# Side-chain edits in an antibody Fv against an Actinomycetes carrier domain

The starting design was an antibody Fv whose heavy chain (HC) and light chain (LC) sat against helices and a short loop of a carrier domain-containing protein from Actinomycetes. All structures and binding effects here were computed, not measured.

Target, possibly one domain of the full protein: MVEQRVRAVIAAVFGIAPGELPERASPETVAGWSSLRQVRIMLALEQEFGVEIDPNLIPALTSDGAMTAFVADLVAENAA

Starting design: VH: EVTLKESGPALVKPTQTLTLTCTFSGFSLDTDDVQVGWIRQPPGKALEWLANIQDEENKLYNPSLKNRLTISKDTSKNQVVLTMTNMDPVDTATYYCARLAILAFDVWGQGTMVTVSS VL: DIQMTQSPSSLSASVGDRVTITCLASEDIDNVLAWYQQKPGKAPKLLIYAASTLQSGVPSRFSGSGSGTDYTLTISSLQPEDFATYYCQQQYKTPLTFGGGTKVEIK

Computed backbone of the complex, before any changes:
């Protein structure tokens, strides 16, 4: 559920469908993964999940797996 | 409140180019981030996806119609424009624009009926 | 292309009935599936996205389930306002494709 929504956010920023992302979505596997698109992904994740992401963490969150783990922790923390 | 409204001709002759405009309003979001799609429905038939646009660099087209479709976005007018060339009677349908949320089309215009006839 | 096969194409039911509509995808779509309701002369309305998530403002009698290729829309107790045509749609891969629709009529 979190992973599916994270991948959907990434896909939307790249203007493709979620199933067109590679299994691991990262700058190494997705063409055009610029710093601008990285920021857009982070802003879209904040909007989708209703969370705030520390801007200093943006450079470290560079895959769908990393983003999924991070967002899942944030959502769980906010629920507590 | 978010609304979308389609506008364009109700009648088009075969071979002519159809131009449809979707005007959207009531967005609390940056209009440059709003993704819009076009879907059509022939009378009594199922829905068919035509195209999506996020921005001028990010467009998707139905491959079966790609040679006939052009989609563009004018953020200064809060509009999305669809152009479909070489219209034929089989293209007679109601044409909808809709906002694309992450996983579905969540807000639809009322639709505009386009008839292609001599 | 991912083909979406809905069944049945039509059904007749009474107010209060439980109604089940199925949608089969020609390949795994990872729950990236939406359900829409369309009444005659009106635009489609989103009911369910991500296979099972209810859109805001949609009555709780509507529910979605399934995974992989097999998906189901259920109306737990059919109401007079639920007579409509229902469409599934995958958004997993382009072209985005809709099912053929299921027309729900009152008996």
């Amino acid at each position: 559920m979190v992973e599916q929504r994270v991948r959907a956010v990434i896909a939307a920023v790249f203007g493709i469908a979620p199933g067109e992302l590679p299994e691991r979505a990262s700058p190494e596997t997705v063409a055009g993964w610029s710093s601008l698109r990285q920021v857009r992904i982070m802003l879209a994740l904040e909007q989708e999940f209703g969370v705030e992401i520390d801007p200093n963490l943006i450079p470290a969150l560079t895959s769908d797996g990393a983003m999924t783990a991070f967002v899942a922790d944030l959502v769980a923390e906010n629920a507590a | 409140e978010v609304t979308l409204k389609e506008s364009g001709p109700a009648l088009v002759k075969p071979t002519q180019t159809l131009t449809l405009t979707c005007t959207f309003s009531g967005f609390s979001l940056d209009t440059d981030d709003v993704q819009v799609g076009w879907i059509r429905q022939p009378p009594g038939k199922a829905l068919e996806w035509l195209a999506n646009i996020q921005d001028e660099e990010n467009k998707l087209y139905n491959p079966s119609l790609k040679n006939r479709l052009t989609i563009s976005k004018d953020t200064s007018k809060n509009q999305v424009v669809l152009t479909m060339t070489n219209m034929d009677p089989v293209d007679t349908a109601t044409y909808y624009c809709a906002r694309l949320a992450i996983l579905a089309f969540d807000v639809w215009g009322q639709g505009t009926m386009v008839t292609v006839s001599s | 292309d991912i083909q979406m096969t809905q069944s049945p194409s039509s059904l007749s039911a009474s107010v209060g009935d439980r109604v089940t509509i199925t949608c089969l995808a020609s390949e795994d779509i990872d729950n990236v599936l939406a359900w829409y309701q369309q009444k005659p002369g009106k635009a489609p309305k989103l009911l369910i996205y991500a296979a099972s998530t209810l859109q805001s403002g949609v009555p709780s009698r509507f529910s979605g389930s399934g995974s992989g290729t097999d998906y189901t829309l259920t109306i737990s107790s059919l109401q007079p306002e639920d007579f409509a045509t229902y469409y599934c749609q995958q958004q997993y891969k382009t072209p985005l494709t809709f099912g053929g629709g299921t027309k729900v009529e009152i008996k």

Numbering is sequential along each chain. Antibody residues carry an HC or LC prefix, and all others belong to the target.

In CDR-H3, HC Ile102 lay against the helical residues Ala8 and Val9, and HC Leu103 against Ala8. HC Asp33 formed a salt bridge with Arg40, while HC Asn58 touched Gly15 and hydrogen-bonded to Arg37. LC Asp30 and LC Asn31 hydrogen-bonded to Gln4, and LC Tyr92, LC Lys93 and LC Thr94 covered Pro18 through Glu20. Each variant was compared with the parent sequence, meaning the best design up to that point.

1. The first variant put leucine in place of LC Tyr92, a CDR-L3 residue that rested on Pro18 and Gly19 and shared a backbone-to-backbone hydrogen bond with Gly19. With this edit, predicted binding was far weaker than for the parent sequence. No reliable pose emerged, though leucine may have lacked the flat face that lets aromatic rings stack on proline.

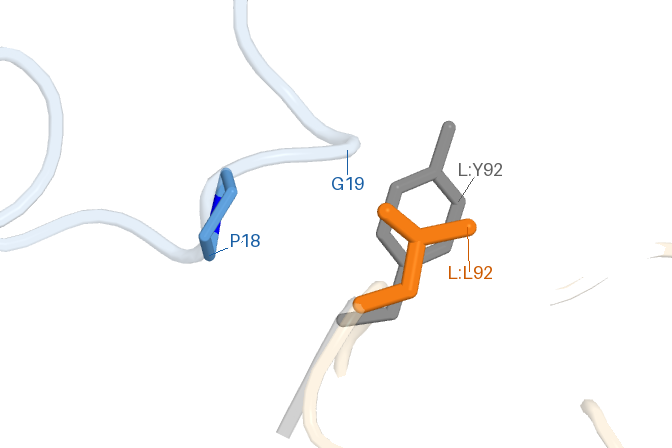
Leucine in place of LC Tyr92 near Pro18 and Gly19, with the old side chain gray, the new one orange and target residues blue. These views use one predicted model apiece and draw its polar contacts as dashes; only those that persist from model to model count as bonds in the text.

2. Next came isoleucine in place of LC Tyr92, the same ring over Pro18 and Gly19. The computed verdict was strongly destabilizing for binding, and the pose was again uncertain. Together, the two variants suggested that hydrophobicity alone could not substitute for tyrosine.

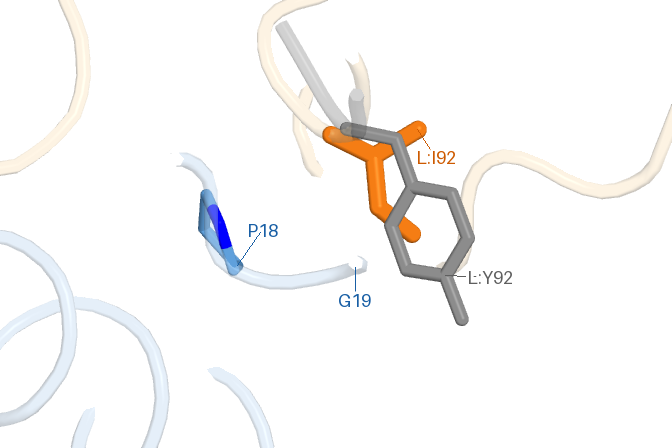
Isoleucine in place of LC Tyr92, beside Pro18 and Gly19.

3. Tryptophan went in place of LC Gln91, which only grazed Ala17 and Pro18. This made predicted binding far stronger, and the variant became the parent sequence. The indole lay along Gly15, Ile16 and Ala17, plausibly covering loop surface that glutamine had left open. The pose shifted too: HC Gln54 gained a hydrogen bond to the Val13 backbone, HC Asp55 a salt bridge with Arg37, and HC Asp33 packing against Arg40. Meanwhile, HC Asn58 left Gly15, and HC Ile102 left Ala8 and Val9.

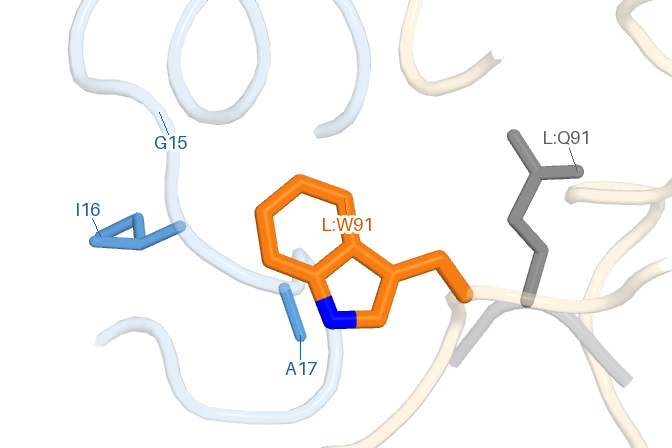
Tryptophan in place of LC Gln91, with Gly15, Ile16 and Ala17.

4. Two CDR-H2 edits came together: phenylalanine in place of HC Gln54, which hydrogen-bonded to the Val13 backbone, and valine in place of HC Asn58, by now without a lasting contact. As a result, much predicted affinity was lost. The phenylalanine touched Val13 and the valine Gly15, but LC Trp91 came off Gly15 and HC Gln35 lost its hydrogen bond to the Ala12 backbone. Either edit may have disturbed these neighbors.

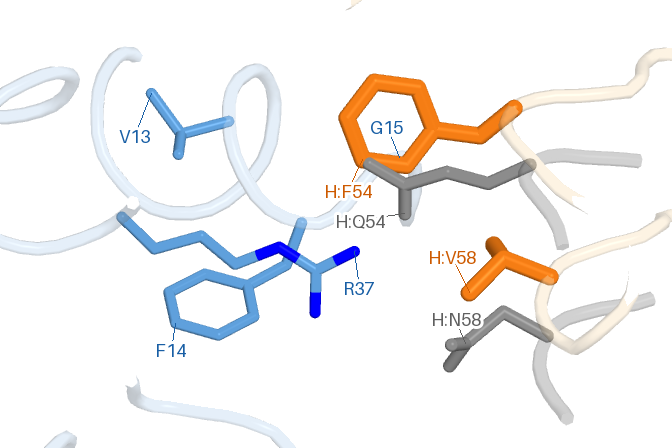
Phenylalanine in place of HC Gln54 and valine in place of HC Asn58, with Val13, Phe14, Gly15 and Arg37.

5. Arginine was assessed in place of HC Gln35, a CDR-H1 residue hydrogen-bonded to the backbone of Ala12 and Val13. The variant was predicted to underperform the parent sequence by a wide margin. Arginine touched Ala12 without those bonds, and the pose moved, restoring some starting contacts but breaking others, including the salt bridge to Arg37. The longer, charged side chain probably fitted poorly so near the helix.

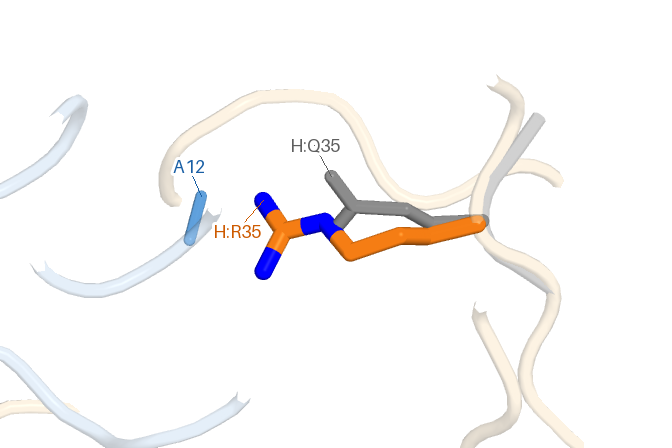
Arginine in place of HC Gln35 near Ala12, with the old binder overlaid on the new pose.

6. Aspartate went in place of HC Leu103, which contacted Ala8, Ala11, Ala12 and Pro18, and leucine in place of LC Asp30, which touched and hydrogen-bonded to Gln4. Following these edits, the modelled complex showed improved binding, and both were carried forward. HC Asp103 formed a salt bridge with Arg5, and LC Leu30 leaned on Gln4. HC Ile102 regained Ala8 and Val9, although HC Asp55 lost Arg37 and LC Trp91 lost Gly15 and Ile16. The new charge pair may have helped, but neither edit was tested alone.

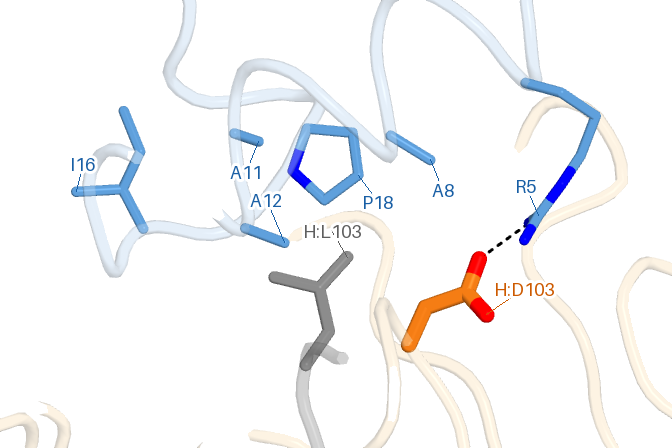
Aspartate in place of HC Leu103, with Arg5, Ala8, Ala11, Ala12, Ile16 and Pro18.

7. This variant had leucine in place of HC Gln54, then hydrogen-bonded to the backbone of Ala12 and Val13. With leucine there, predicted binding was stronger than for the parent sequence, and the edit was kept. The side chain settled against Phe14 and Gly15, where burying nonpolar surface was apparently worth more than the hydrogen bonds. The earlier phenylalanine had differed in shape and had come with a second edit.

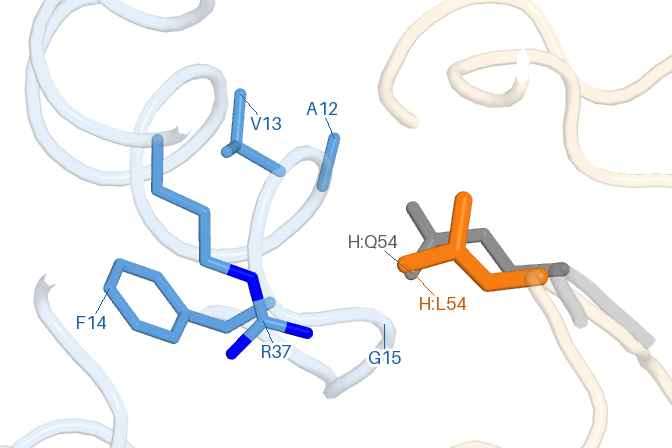
Leucine in place of HC Gln54, with Ala12, Val13, Phe14, Gly15 and Arg37.

8. The edit was valine in place of LC Leu30, the CDR-L1 residue lying against Gln4. The computed verdict was roughly neutral for binding, so leucine stayed. Valine still reached Gln4, and a new contact there from LC Val32 may have offset a hydrogen bond lost by LC Asn31.

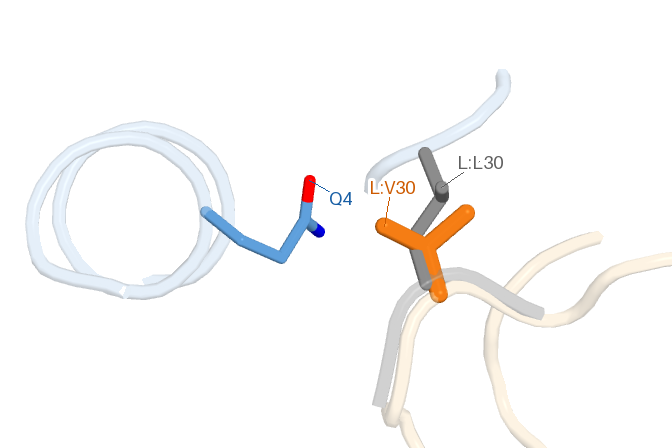
Valine in place of LC Leu30, beside Gln4.

9. Asparagine went in place of LC Tyr49, a framework residue that just brushed Arg5 and Glu48. This made little difference to predicted binding and was not kept. Asparagine only skimmed Arg5, so the position seemed peripheral.

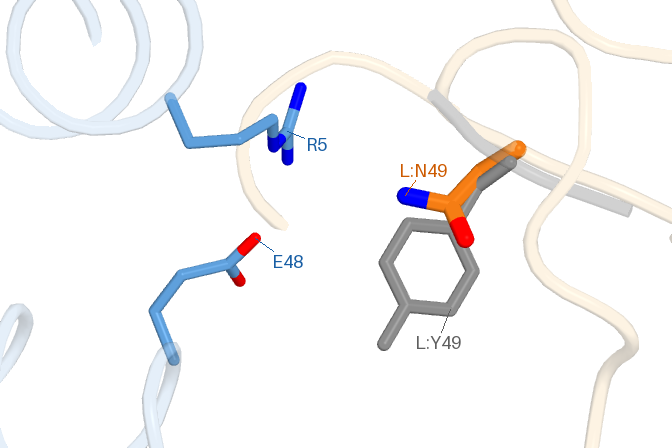
Asparagine in place of LC Tyr49, with Arg5 and Glu48.

10. Aspartate in place of HC Gln35, which hydrogen-bonded to the Ala12 backbone, was paired with tyrosine in place of HC Asp103, the partner of Arg5. As a result, predicted affinity fell sharply. There was no trustworthy pose from which to divide the blame. Aspartate cannot donate hydrogen bonds as glutamine does, and tyrosine lacks the charge for a salt bridge, so either could have hurt.

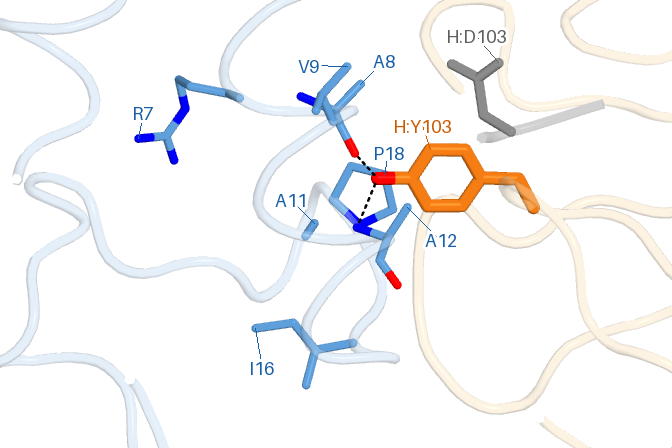
Tyrosine in place of HC Asp103, with Arg7, Ala8, Val9, Ala11, Ala12, Ile16 and Pro18.

11. Phenylalanine was assessed in place of LC Asn31, which hydrogen-bonded to Gln4. The variant was predicted to perform like the parent sequence, which was retained. The ring met Met1 instead, perhaps trading one modest contact for another.

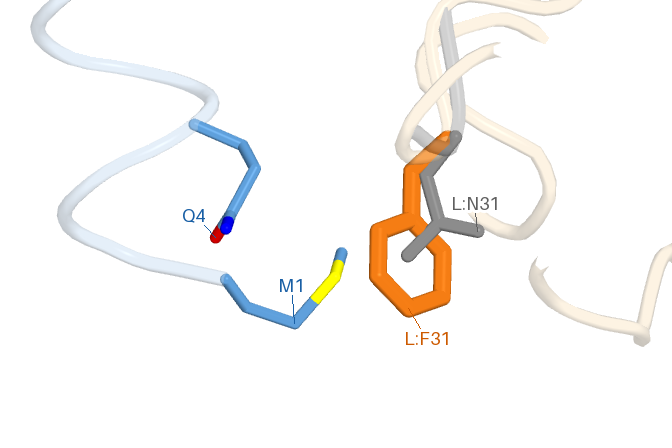
Phenylalanine in place of LC Asn31, with Met1 and Gln4.

12. Serine went in place of HC Asp32, a CDR-H1 residue with no persistent target contact. Following the edit, the modelled complex showed essentially unchanged binding, and aspartate stayed. Serine did not engage the target either, which likely explained the indifference.

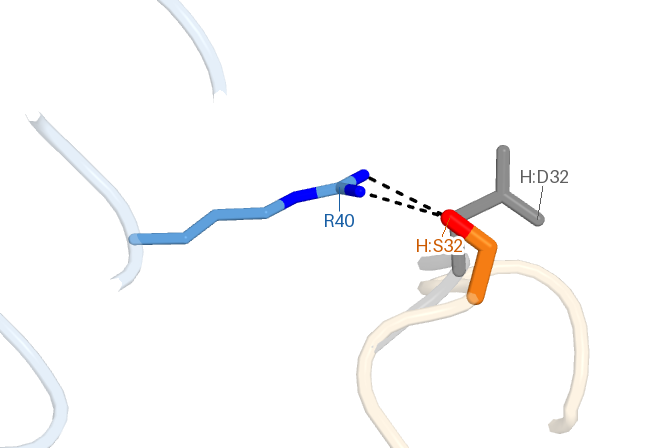
Serine in place of HC Asp32, shown with Arg40.

13. This variant had tryptophan in place of HC Ile102, which sat on Ala8, Val9 and Ala12, and glutamine in place of LC Asn31, which hydrogen-bonded to Gln4. With both edits, predicted binding was weaker than for the parent sequence. Tryptophan gave up Ala8, reached Ala44 and hydrogen-bonded to Glu48, while glutamine scarcely met Gln4. Since LC position 31 had tolerated phenylalanine, the bulky indole seemed the likelier cause, though it was not isolated.

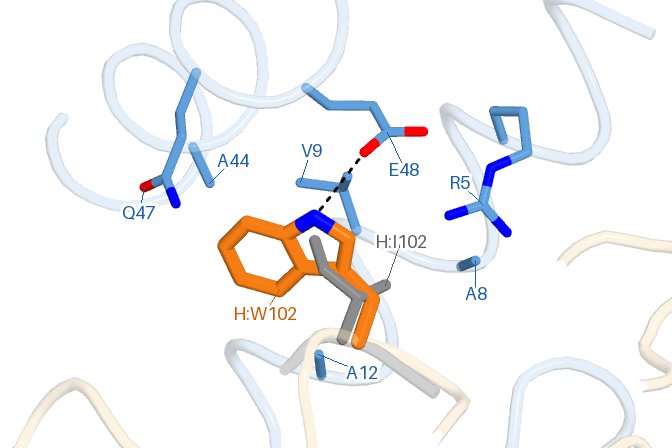
Tryptophan in place of HC Ile102, with Arg5, Ala8, Val9, Ala12, Ala44, Gln47 and Glu48.

14. The edit was aspartate in place of LC Asn31, again the hydrogen-bond partner of Gln4. The computed verdict was about neutral for binding, and the parent sequence stood. Aspartate made only glancing contact with Gln4, suggesting that the bond contributed little.

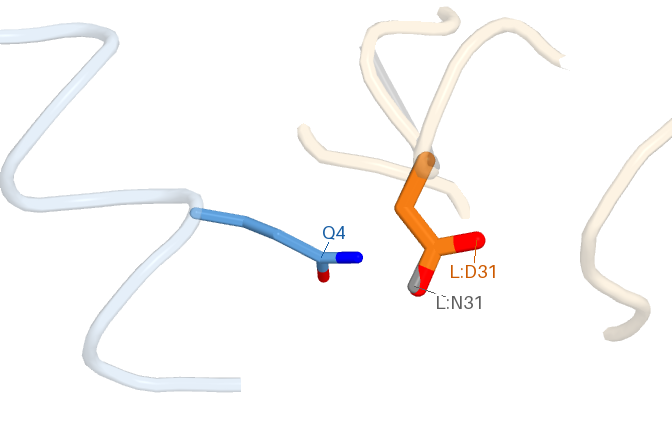
Aspartate in place of LC Asn31, beside Gln4.

15. Valine went in place of HC Ile102, over Ala8, Val9 and Ala12. This left predicted binding much the same, so isoleucine remained. Valine lost Ala12 but held Ala8 and Val9, so a compact branched side chain appeared sufficient on this nonpolar helix face.

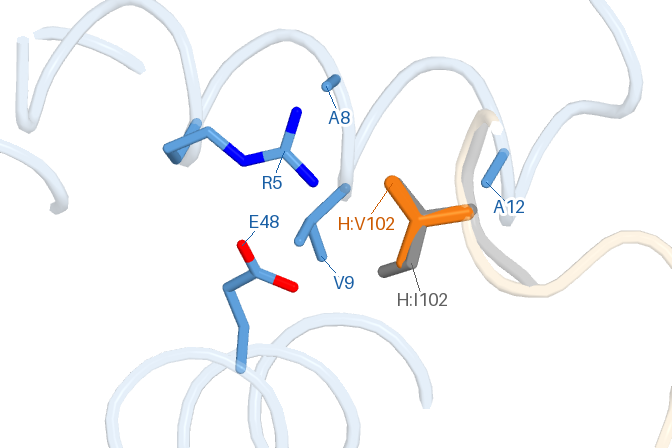
Valine in place of HC Ile102, with Arg5, Ala8, Val9, Ala12 and Glu48.

The best design overall was variant 7, carrying HC Leu54, HC Asp103, LC Leu30 and LC Trp91. It was predicted to bind far better than the starting design, through a confidently modelled interface.

Final design: VH: EVTLKESGPALVKPTQTLTLTCTFSGFSLDTDDVQVGWIRQPPGKALEWLANILDEENKLYNPSLKNRLTISKDTSKNQVVLTMTNMDPVDTATYYCARLAIDAFDVWGQGTMVTVSS VL: DIQMTQSPSSLSASVGDRVTITCLASEDILNVLAWYQQKPGKAPKLLIYAASTLQSGVPSRFSGSGSGTDYTLTISSLQPEDFATYYCQQWYKTPLTFGGGTKVEIK

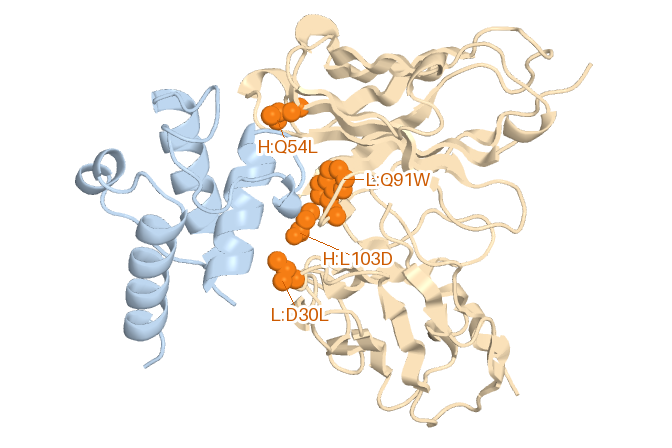
The whole final complex, with the target pale blue, the binder pale orange and side chains that differ from the start as orange spheres.

Against this target, the predictions favored aromatic residues in CDR-L3: tryptophan at LC 91 against Ala17 and tyrosine at LC 92 over Pro18 and Gly19, with LC Thr94 hydrogen-bonding to Glu20. They also favored glutamine at HC 35 for the Ala12 backbone, leucine at HC 54 against Phe14 and Gly15, and isoleucine or valine at HC 102 on Ala8 and Val9. Aspartate at HC 103, facing Arg5, was favored in combination with leucine or valine at LC 30.

HC 32, LC 31 and LC 49 tolerated the single edits tried. The predictions argued against leucine or isoleucine at LC 92 and arginine at HC 35. They also disfavored three pairs whose members were not tested separately: HC Phe54 with HC Val58, HC Asp35 with HC Tyr103, and HC Trp102 with LC Gln31.